The target is a coil containing protein from unclassified Caudoviricetes: MKHKHYDMIVAKAANMDLVVFQVDPNGKNKVWSEYYCEEDGDFPLFYQNCNYFLCLPQHKEACLHWLNGGAIESNETKSWVEVDSLELCTSHWYEGHFFMHEHEEFRIKPKKEKRWIAFNHENGNVFGTYSSEFNCKRAWPNLQTLEIEVEVSPQAN

The starting design is a 71-residue minibinder: SDEERAEILRIIEEAEAAIAYLRRRNARVFEEIQRLPPSSEDRQDEVRLFRRILRRIEDPEKHLRKLLREL

The two are predicted to dock like this:
């Protein structure tokens, strides 16, 4: 009888650089986290009552975000496009999973937030940015206030 | 066991859904290729995307074939 996590155990043994994620499915918060061994070169413990997932090191941040229900994007030649969970074949790890693909590019989907700038029509100067329209108008009461959309790193929140 | 077999069947269904989704998506990419001018940079970009999605299908298909043999 093969170990429940046999395929992941073999893959990790074949490539010790793979990142290992762990979750206790019976835990209160069910949050995936990176599994760290105490010593470099140690082999992770794969408990049968826990769930695990592996990825290449370059995919660590996107994979963890996705495991915890976050949205990710793939670089599709011209643009970053949100990845549907179905596209990733997603609830079961296997050796050919997209997070095992060296040539894929993934990122955490950026948040888009409103910001405000003040524009001086006479000289073209721009001032800002402000996170509230009120503060922008208060700082520059005689200039045109313009709303813009910016990408914000999810970790900057 | 009956539980192991049921889990394998769920994984097969997920893999089949992923392959079907990717093939439908790639059919739309192919239609865009047909619409774009033959020498345009946009058309060449769509051709590269088409090939990339085909490679994304290959590994779920291999996984599906393996799972079906184990039933």
């Amino acid at each position: 009888m093969k170990h429940k996590h046999y395929d992941m155990i073999v893959a990790k043994a074949a490539n010790m650089d793979l990142v290992v994620f762990q979750v206790d499915p019976n835990g209160k918060n069910k949050v995936w986290s990176e599994y760290y061994c105490e010593e470099d070169g140690d082999f992770p413990l794969f408990y049968q009552n826990c769930n695990y997932f592996l990825c290449l090191p370059q995919h660590k941040e996107a994979c963890l975000h996705w495991l915890n229900g976050g949205a990710i994007e793939s670089n599709e030649t011209k643009s970053w496009v949100e990845v549907d969970s179905l596209e990733l074949c997603t609830s079961h790890w296997y050796e050919g999973h997209f997070f095992m693909h060296e040539h894929e590019e993934f990122r955490i989907k950026p948040k888009k937030e409103k910001r405000w700038i003040a524009f001086n029509h006479e000289n073209g100067n721009v001032f800002g940015t402000y996170s509230s329209e009120f503060n922008c108008k208060r700082a520059w009461p005689n200039l045109q206030t313009l709303e813009i959309e910016v990408e914000v790193s999810p970790q900057a929140n | 066991s009956d539980e192991e077999r049921a889990e394998i069947l769920r994984i097969i269904e997920e893999a089949e859904a992923a392959i079907a989704y990717l093939r439908r998506r790639n059919a739309r990419v192919f239609e865009e290729i047909q619409r774009l001018p033959p020498s345009s940079e946009d058309r060449q970009d769509e051709v590269r995307l088409f090939r990339r999605i085909l490679r994304r299908i290959e590994d779920p298909e291999k996984h599906l074939r393996k799972l079906l043999r184990e039933l």

The binder's two helices lie across a site made largely of loops, with acidic E76, E87 and E104, a polar T90–S91–H92 stretch, and aromatic Y94 and F98. Residues numbered 74 and above here are the target's, and lower numbers are the binder's. All structures and binding outcomes are computed, not measured. Each candidate modifies the baseline, the best design so far.

## Candidate 1

I11→L, A18→M and R56→N replace residues touching H92, C89 and, for R56, S74, F98 and all three glutamates. The predicted effect on binding is strongly detrimental. No reliable pose emerges, though losing R56's salt bridges is a plausible cause.

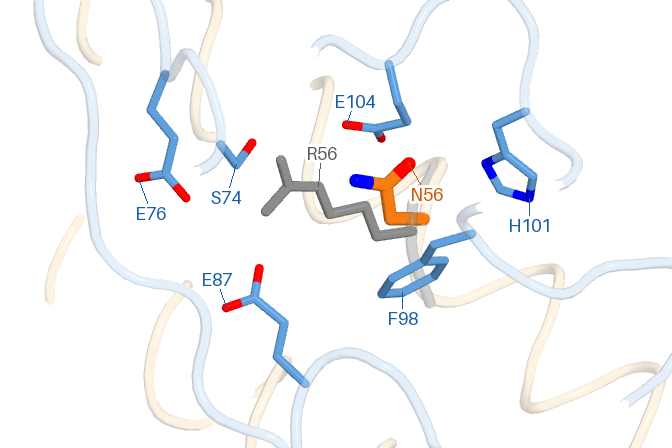
R56→N overlaid on the baseline pose near E76, E87 and E104, with the old side chain gray, the new orange and target residues blue. In every panel, a dashed line is a polar contact in that particular model; the text goes by what most predictions agree on, which may be fewer bonds.

## Candidate 2

A17→Q and P60→A alter residues grazing L86 and Y94, while R25→K alters one salt-bridged to E76 and E87. The interface is predicted to become much stronger, and all three carry forward. Lysine keeps both bridges and the other two remain peripheral, so the contacts don't explain the gain.

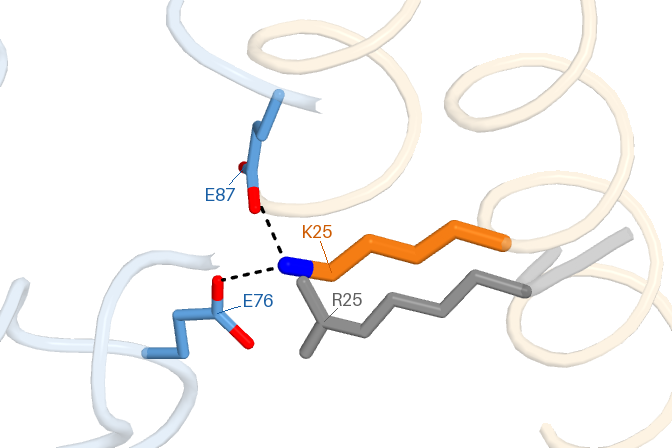
R25→K beside target E76 and E87.

## Candidate 3

I11→T changes the contact with H92, A15→Y a position without a steady partner, and D59→Q the contact with G96 and H101. This is probably a much weaker binder, by prediction. T11 hydrogen-bonds to H92, Y15 reaches C89 and Y94, and Q59 keeps its partners, leaving no obvious cause.

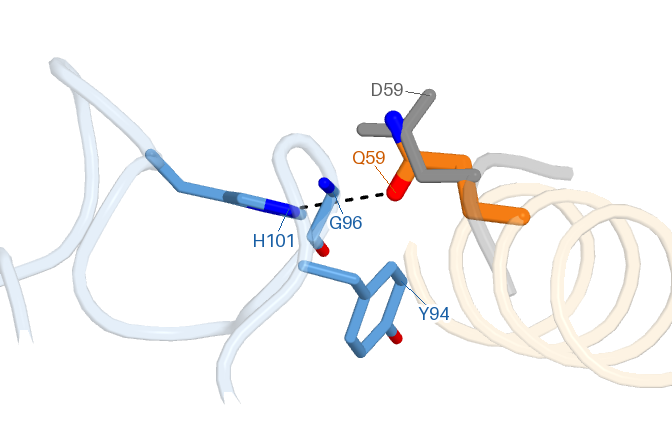
D59→Q beside target G96 and H101.

## Candidate 4

E4→D lies off the interface, A18→Y grazes L86, E87 and C89, and R56→K replaces a partner of E87 and F98. The computed effect is very unfavorable. Y18 rests on E87, while K56 trades its partners for E76 and E104. Positive charge alone may not suffice at 56, or tyrosine may crowd position 18.

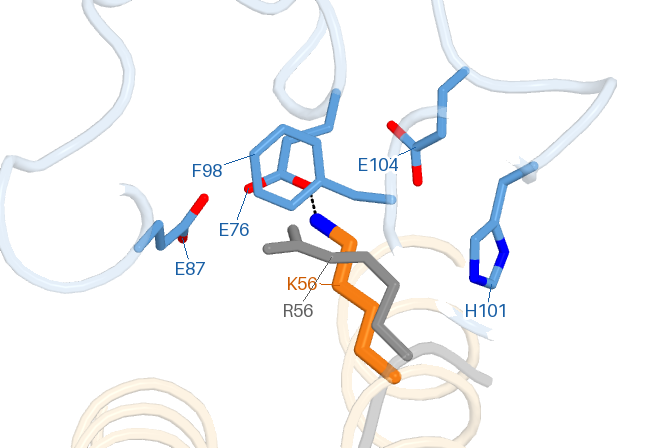
R56→K among target E76, E87, F98 and E104.

## Candidate 5

E14→Q, R52→N and R56→I replace the respective partners of S91, of N75 and E104, and of E87 and F98. The interface is expected to weaken greatly. The binder cannot be placed confidently, perhaps because two positive charges facing acidic residues are gone.

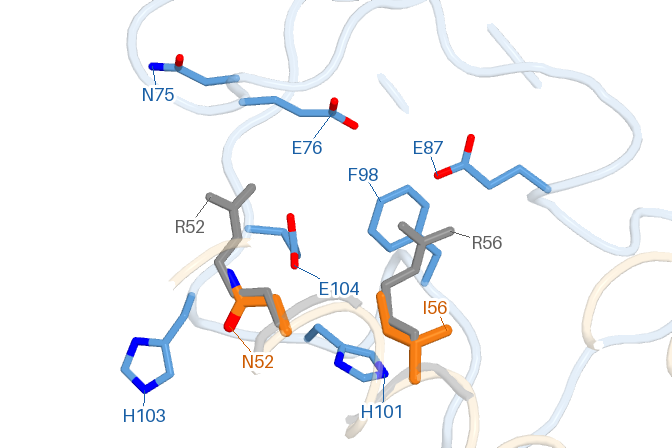
R56→I and R52→N overlaid on the baseline pose near target N75, E87 and E104.

## Candidate 6

K25→R alters the bridge to E76 and E87, R55→M a contact with H101, and D59→G contacts with G96 and H101. The modelled binder is probably weaker than the baseline. R25 keeps both bridges, but M55 only brushes H101 and G59 leaves it, suggesting that holding this histidine matters.

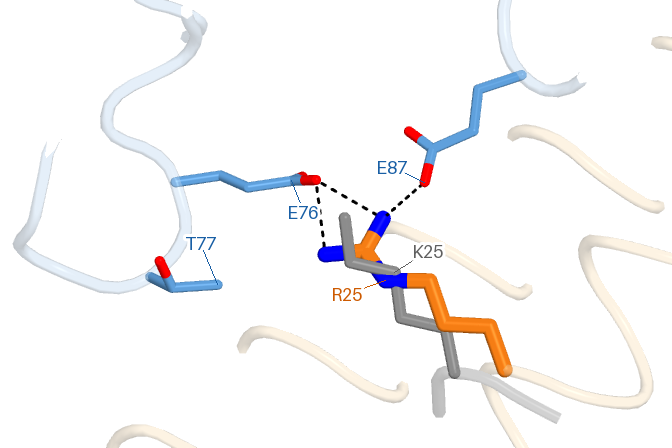
K25→R beside target E76 and E87.

## Candidate 7

R10→N replaces a hydrogen bond donor to S91, Y21→F a ring lying on D84, L86 and E87, and K25→N the bridge to E76 and E87. The predicted effect is strongly detrimental. F21 packs as before, but N10 loses S91, N25 loses both bridges, and R56 releases E87. Lost charge pairing is the likeliest cause.

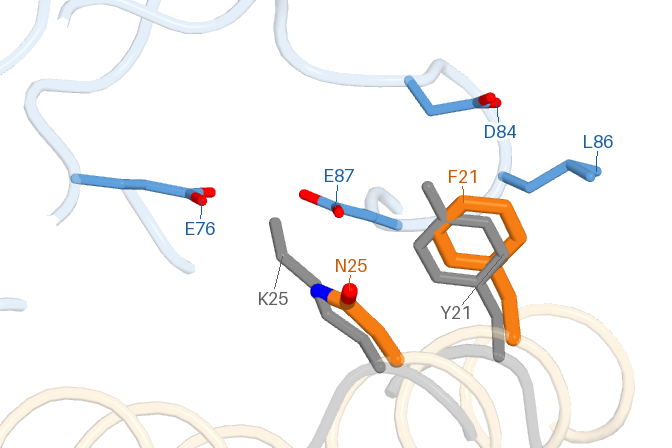
Y21→F and K25→N near target E76, D84, L86 and E87.

## Candidate 8

I11→L sits against H92, Y21→T replaces the ring on D84, L86 and E87, and E46→H replaces a hydrogen bond partner of T77. The interface is predicted to become stronger, making this the new baseline. L11 keeps H92, T21 retains L86 and E87, and H46 rests on T77. E14 also gains hydrogen bonds to T90, which may underlie the improvement.

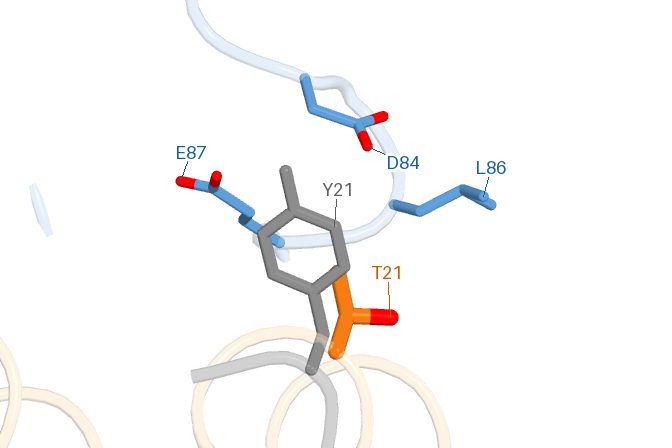
Y21→T beside target D84, L86 and E87.

## Candidate 9

A15→Q and A60→L enlarge residues skimming C89 and Y94, while R56→E reverses the charge beside E87 and F98. The binder is expected to be much weaker. Both enlarged residues pack against their neighbors, but E56 loses the salt bridge and sits near E104, which probably repels it.

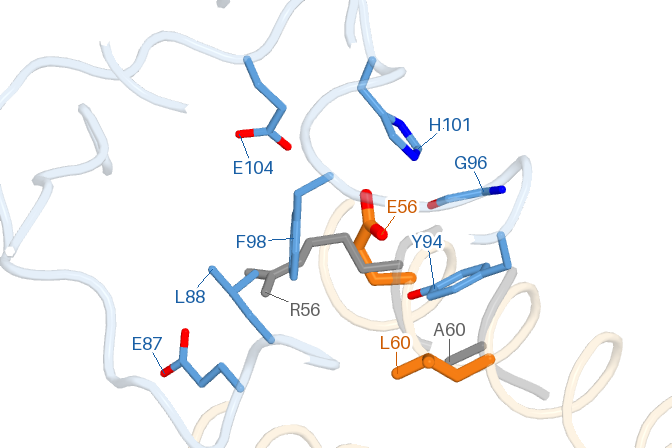
R56→E and A60→L near target E87, Y94, F98 and E104.

## Candidate 10

L11→I and Q17→A restore the starting residues against H92 and near L86, and L68→K lies outside the interface. The computed effect is roughly neutral, so the baseline stays. I11 still packs against H92, suggesting that either aliphatic side chain serves.

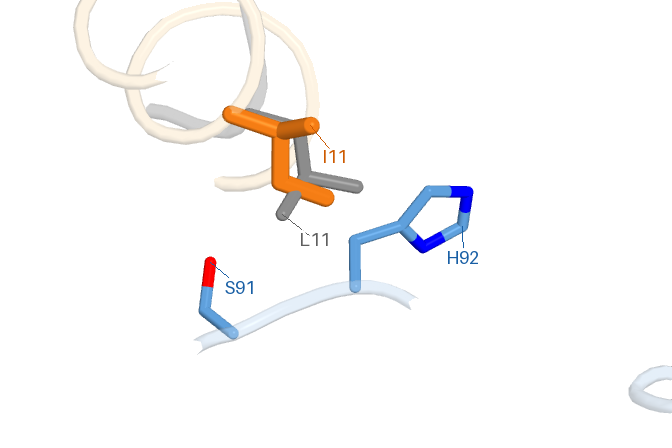
L11→I beside target S91 and H92.

## Candidate 11

T21→M changes a contact with L86 and E87, L22→R another with E87, and E41→D a salt bridge to K78. The modelled interface becomes weaker. M21 adds D84 and R22 reaches F98 and E87's backbone, but the shorter D41 misses K78, and E14 loses hydrogen bonds to T90 and H92. Those polar losses may outweigh the additions.

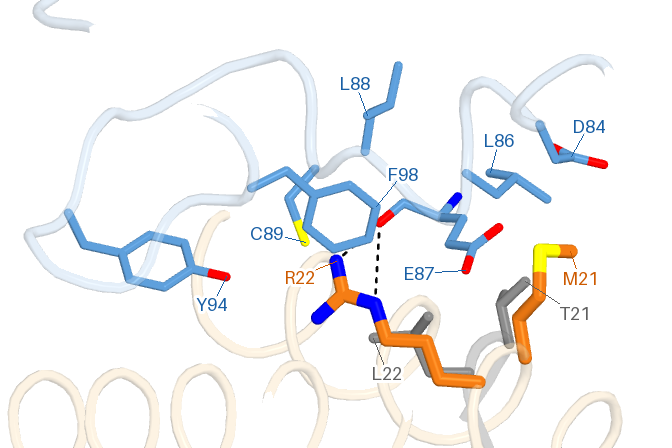
T21→M and L22→R near target D84, L86, E87 and F98.

## Candidate 12

Q17→W sits at the edge of L86, E41→Q neutralizes K78's partner, and H63→V replaces a ring that hydrogen-bonds to H92 and touches Y94. The prediction is a much weaker binder. With no dependable pose, lost polar contacts and tryptophan's bulk are only possible explanations.

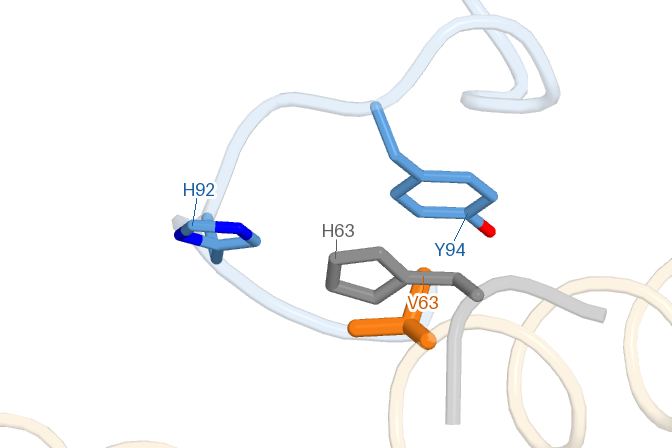
H63→V beside target H92 and Y94.

## Candidate 13

L49→N, R56→Y and H63→Y replace the respective partners of E76 and T77, of E87 and F98, and of H92 and Y94. The predicted effect is very unfavorable. The pose is uncertain, possibly because three footholds along the second helix change together.

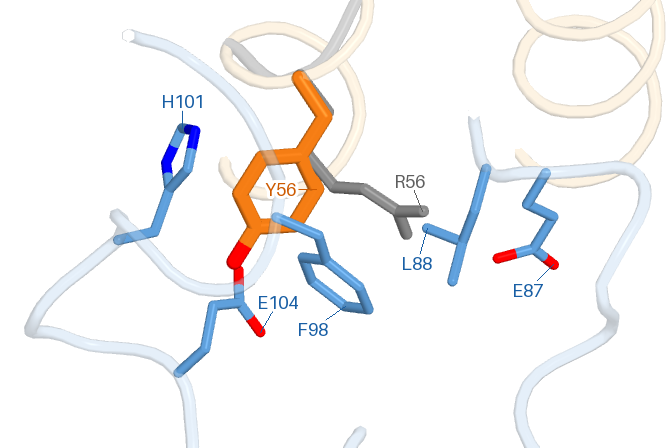
R56→Y overlaid on the baseline pose near target E87, F98 and E104.

## Candidate 14

H46→R changes a contact with T77, R56→Y those with E87 and F98, and H63→V those with H92 and Y94. The interface is expected to become much weaker. R46 only grazes the target, and V63 keeps just Y94. Y56 packs against F98 and H101 and hydrogen-bonds to E104, apparently too little to offset the lost bonds to E87 and H92.

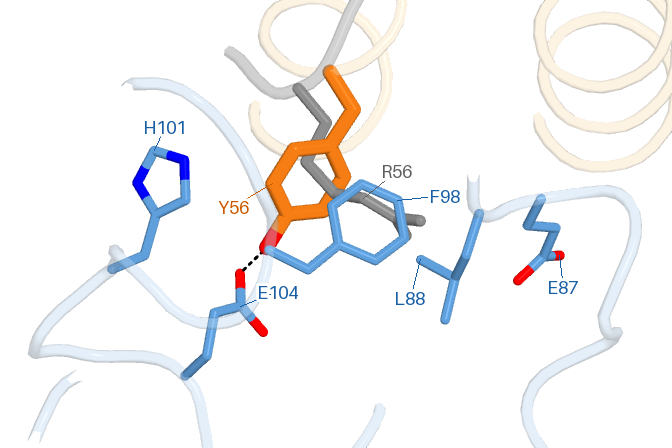
R56→Y among target E87, F98, H101 and E104.

## Candidate 15

A18→T sits against L88, R52→K replaces a link to E104 and the N75–E76 backbone, and H63→T faces H92 and Y94. The modelled binder is probably far weaker. T18 hydrogen-bonds to L88's backbone, but K52 keeps only E104 and T63 only Y94. Lysine lacks arginine's spread of hydrogen bond donors, which may explain the missing backbone bonds.

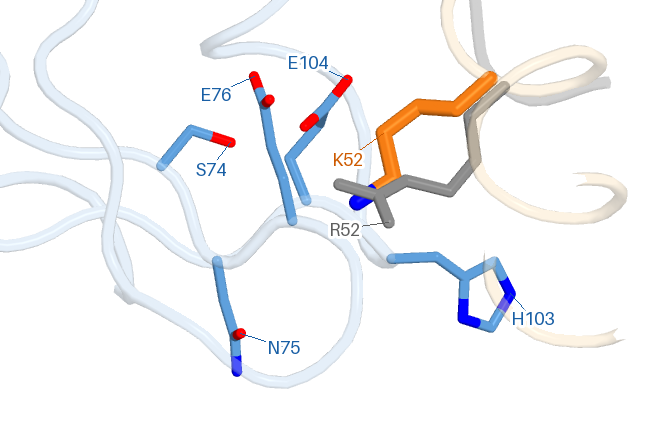
R52→K beside target N75, E76 and E104.

## Candidate 16

E14→D shortens the side chain bonded to T90, S91 and H92, K25→L replaces the bridge to E76 and E87, and D59→N faces G96 and H101. The computed effect is strongly detrimental. No trustworthy pose results. Aspartate may fall short of the loop, and leucine cannot form salt bridges.

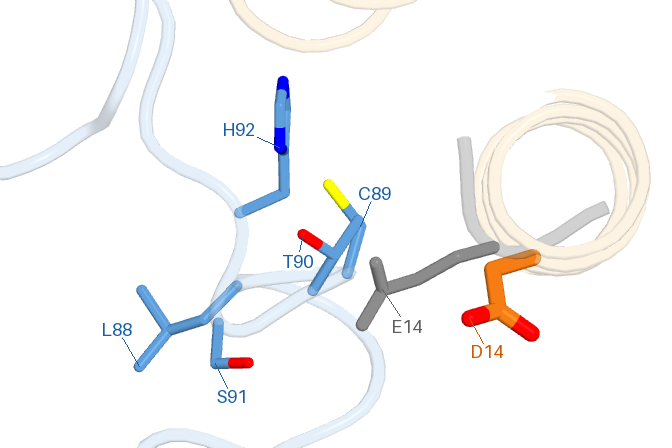
E14→D beside target T90, S91 and H92.

## Candidate 17

T21→V, L22→N and R56→D all replace neighbors of E87, with T21 also touching L86 and R56 touching F98. The interface is predicted to weaken. V21 still meets E87 and N22 bonds to its backbone, but D56 loses the salt bridge and approaches E104. As with E56, repulsion probably contributes.

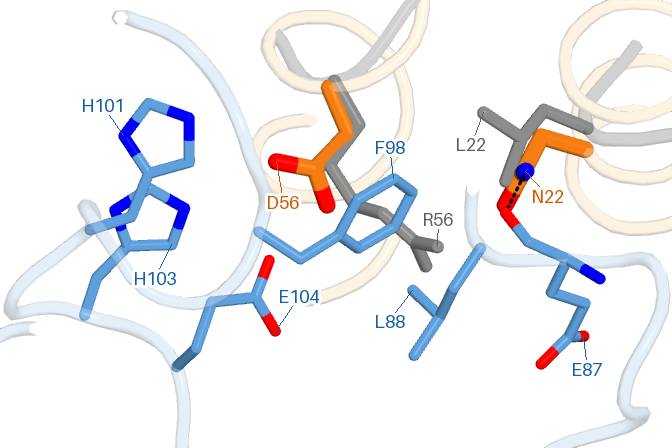
R56→D and L22→N near target E87, F98 and E104.

## Candidate 18

Q17→A, T21→Y and H46→E restore starting residues near L86, against L86 and E87, and against T77. The binder is expected to be much weaker than the baseline. Y21 regains D84, but E46 has no steady partner and E14 loses C89 and T90. This mirrors candidate 8, suggesting that position 21, 46 or both influence how E14 sits.

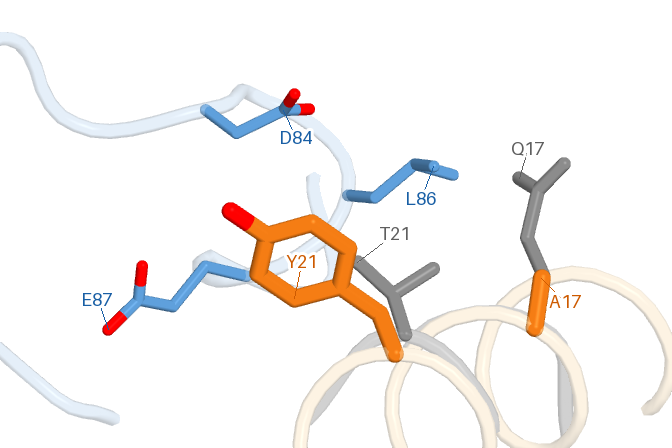
T21→Y and Q17→A near target D84, L86 and E87.

## What this target wants

The best design is candidate 8: SDEERAEILRLIEEAEQAIATLRRKNARVFEEIQRLPPSSEDRQDHVRLFRRILRRIEDAEKHLRKLLREL

It carries A17→Q, R25→K and P60→A, followed by I11→L, Y21→T and E46→H. Its interface is confidently modelled, and its predicted binding is far better than the starting design's.

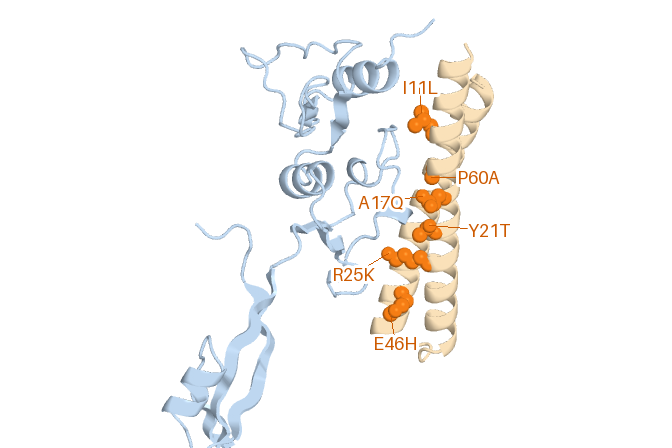
The final complex, with the target pale blue, the binder pale orange and side chains that differ from the start as orange spheres.

Replacements always come in threes, so preferences at single positions are inferences. On the first helix, the predictions favor a glutamate at 14 that reaches the target's T90–H92 loop, leucine or isoleucine at 11 against H92, small residues at 18 and 21, and a positive charge at 25 for E76 and E87.

On the second helix, they favor arginine at 52 for E104 and the N75–E76 backbone, and at 56 for E87 and F98. They also favor keeping D59 against H101, H63 against H92 and Y94, H46 against T77, and E41 within reach of K78.

They disfavor shortening or neutralizing these polar anchors, and placing an acid at 56, where every replacement tried belongs to a candidate predicted to be weaker. Extra packing from larger side chains does not appear to repay lost salt bridges and hydrogen bonds.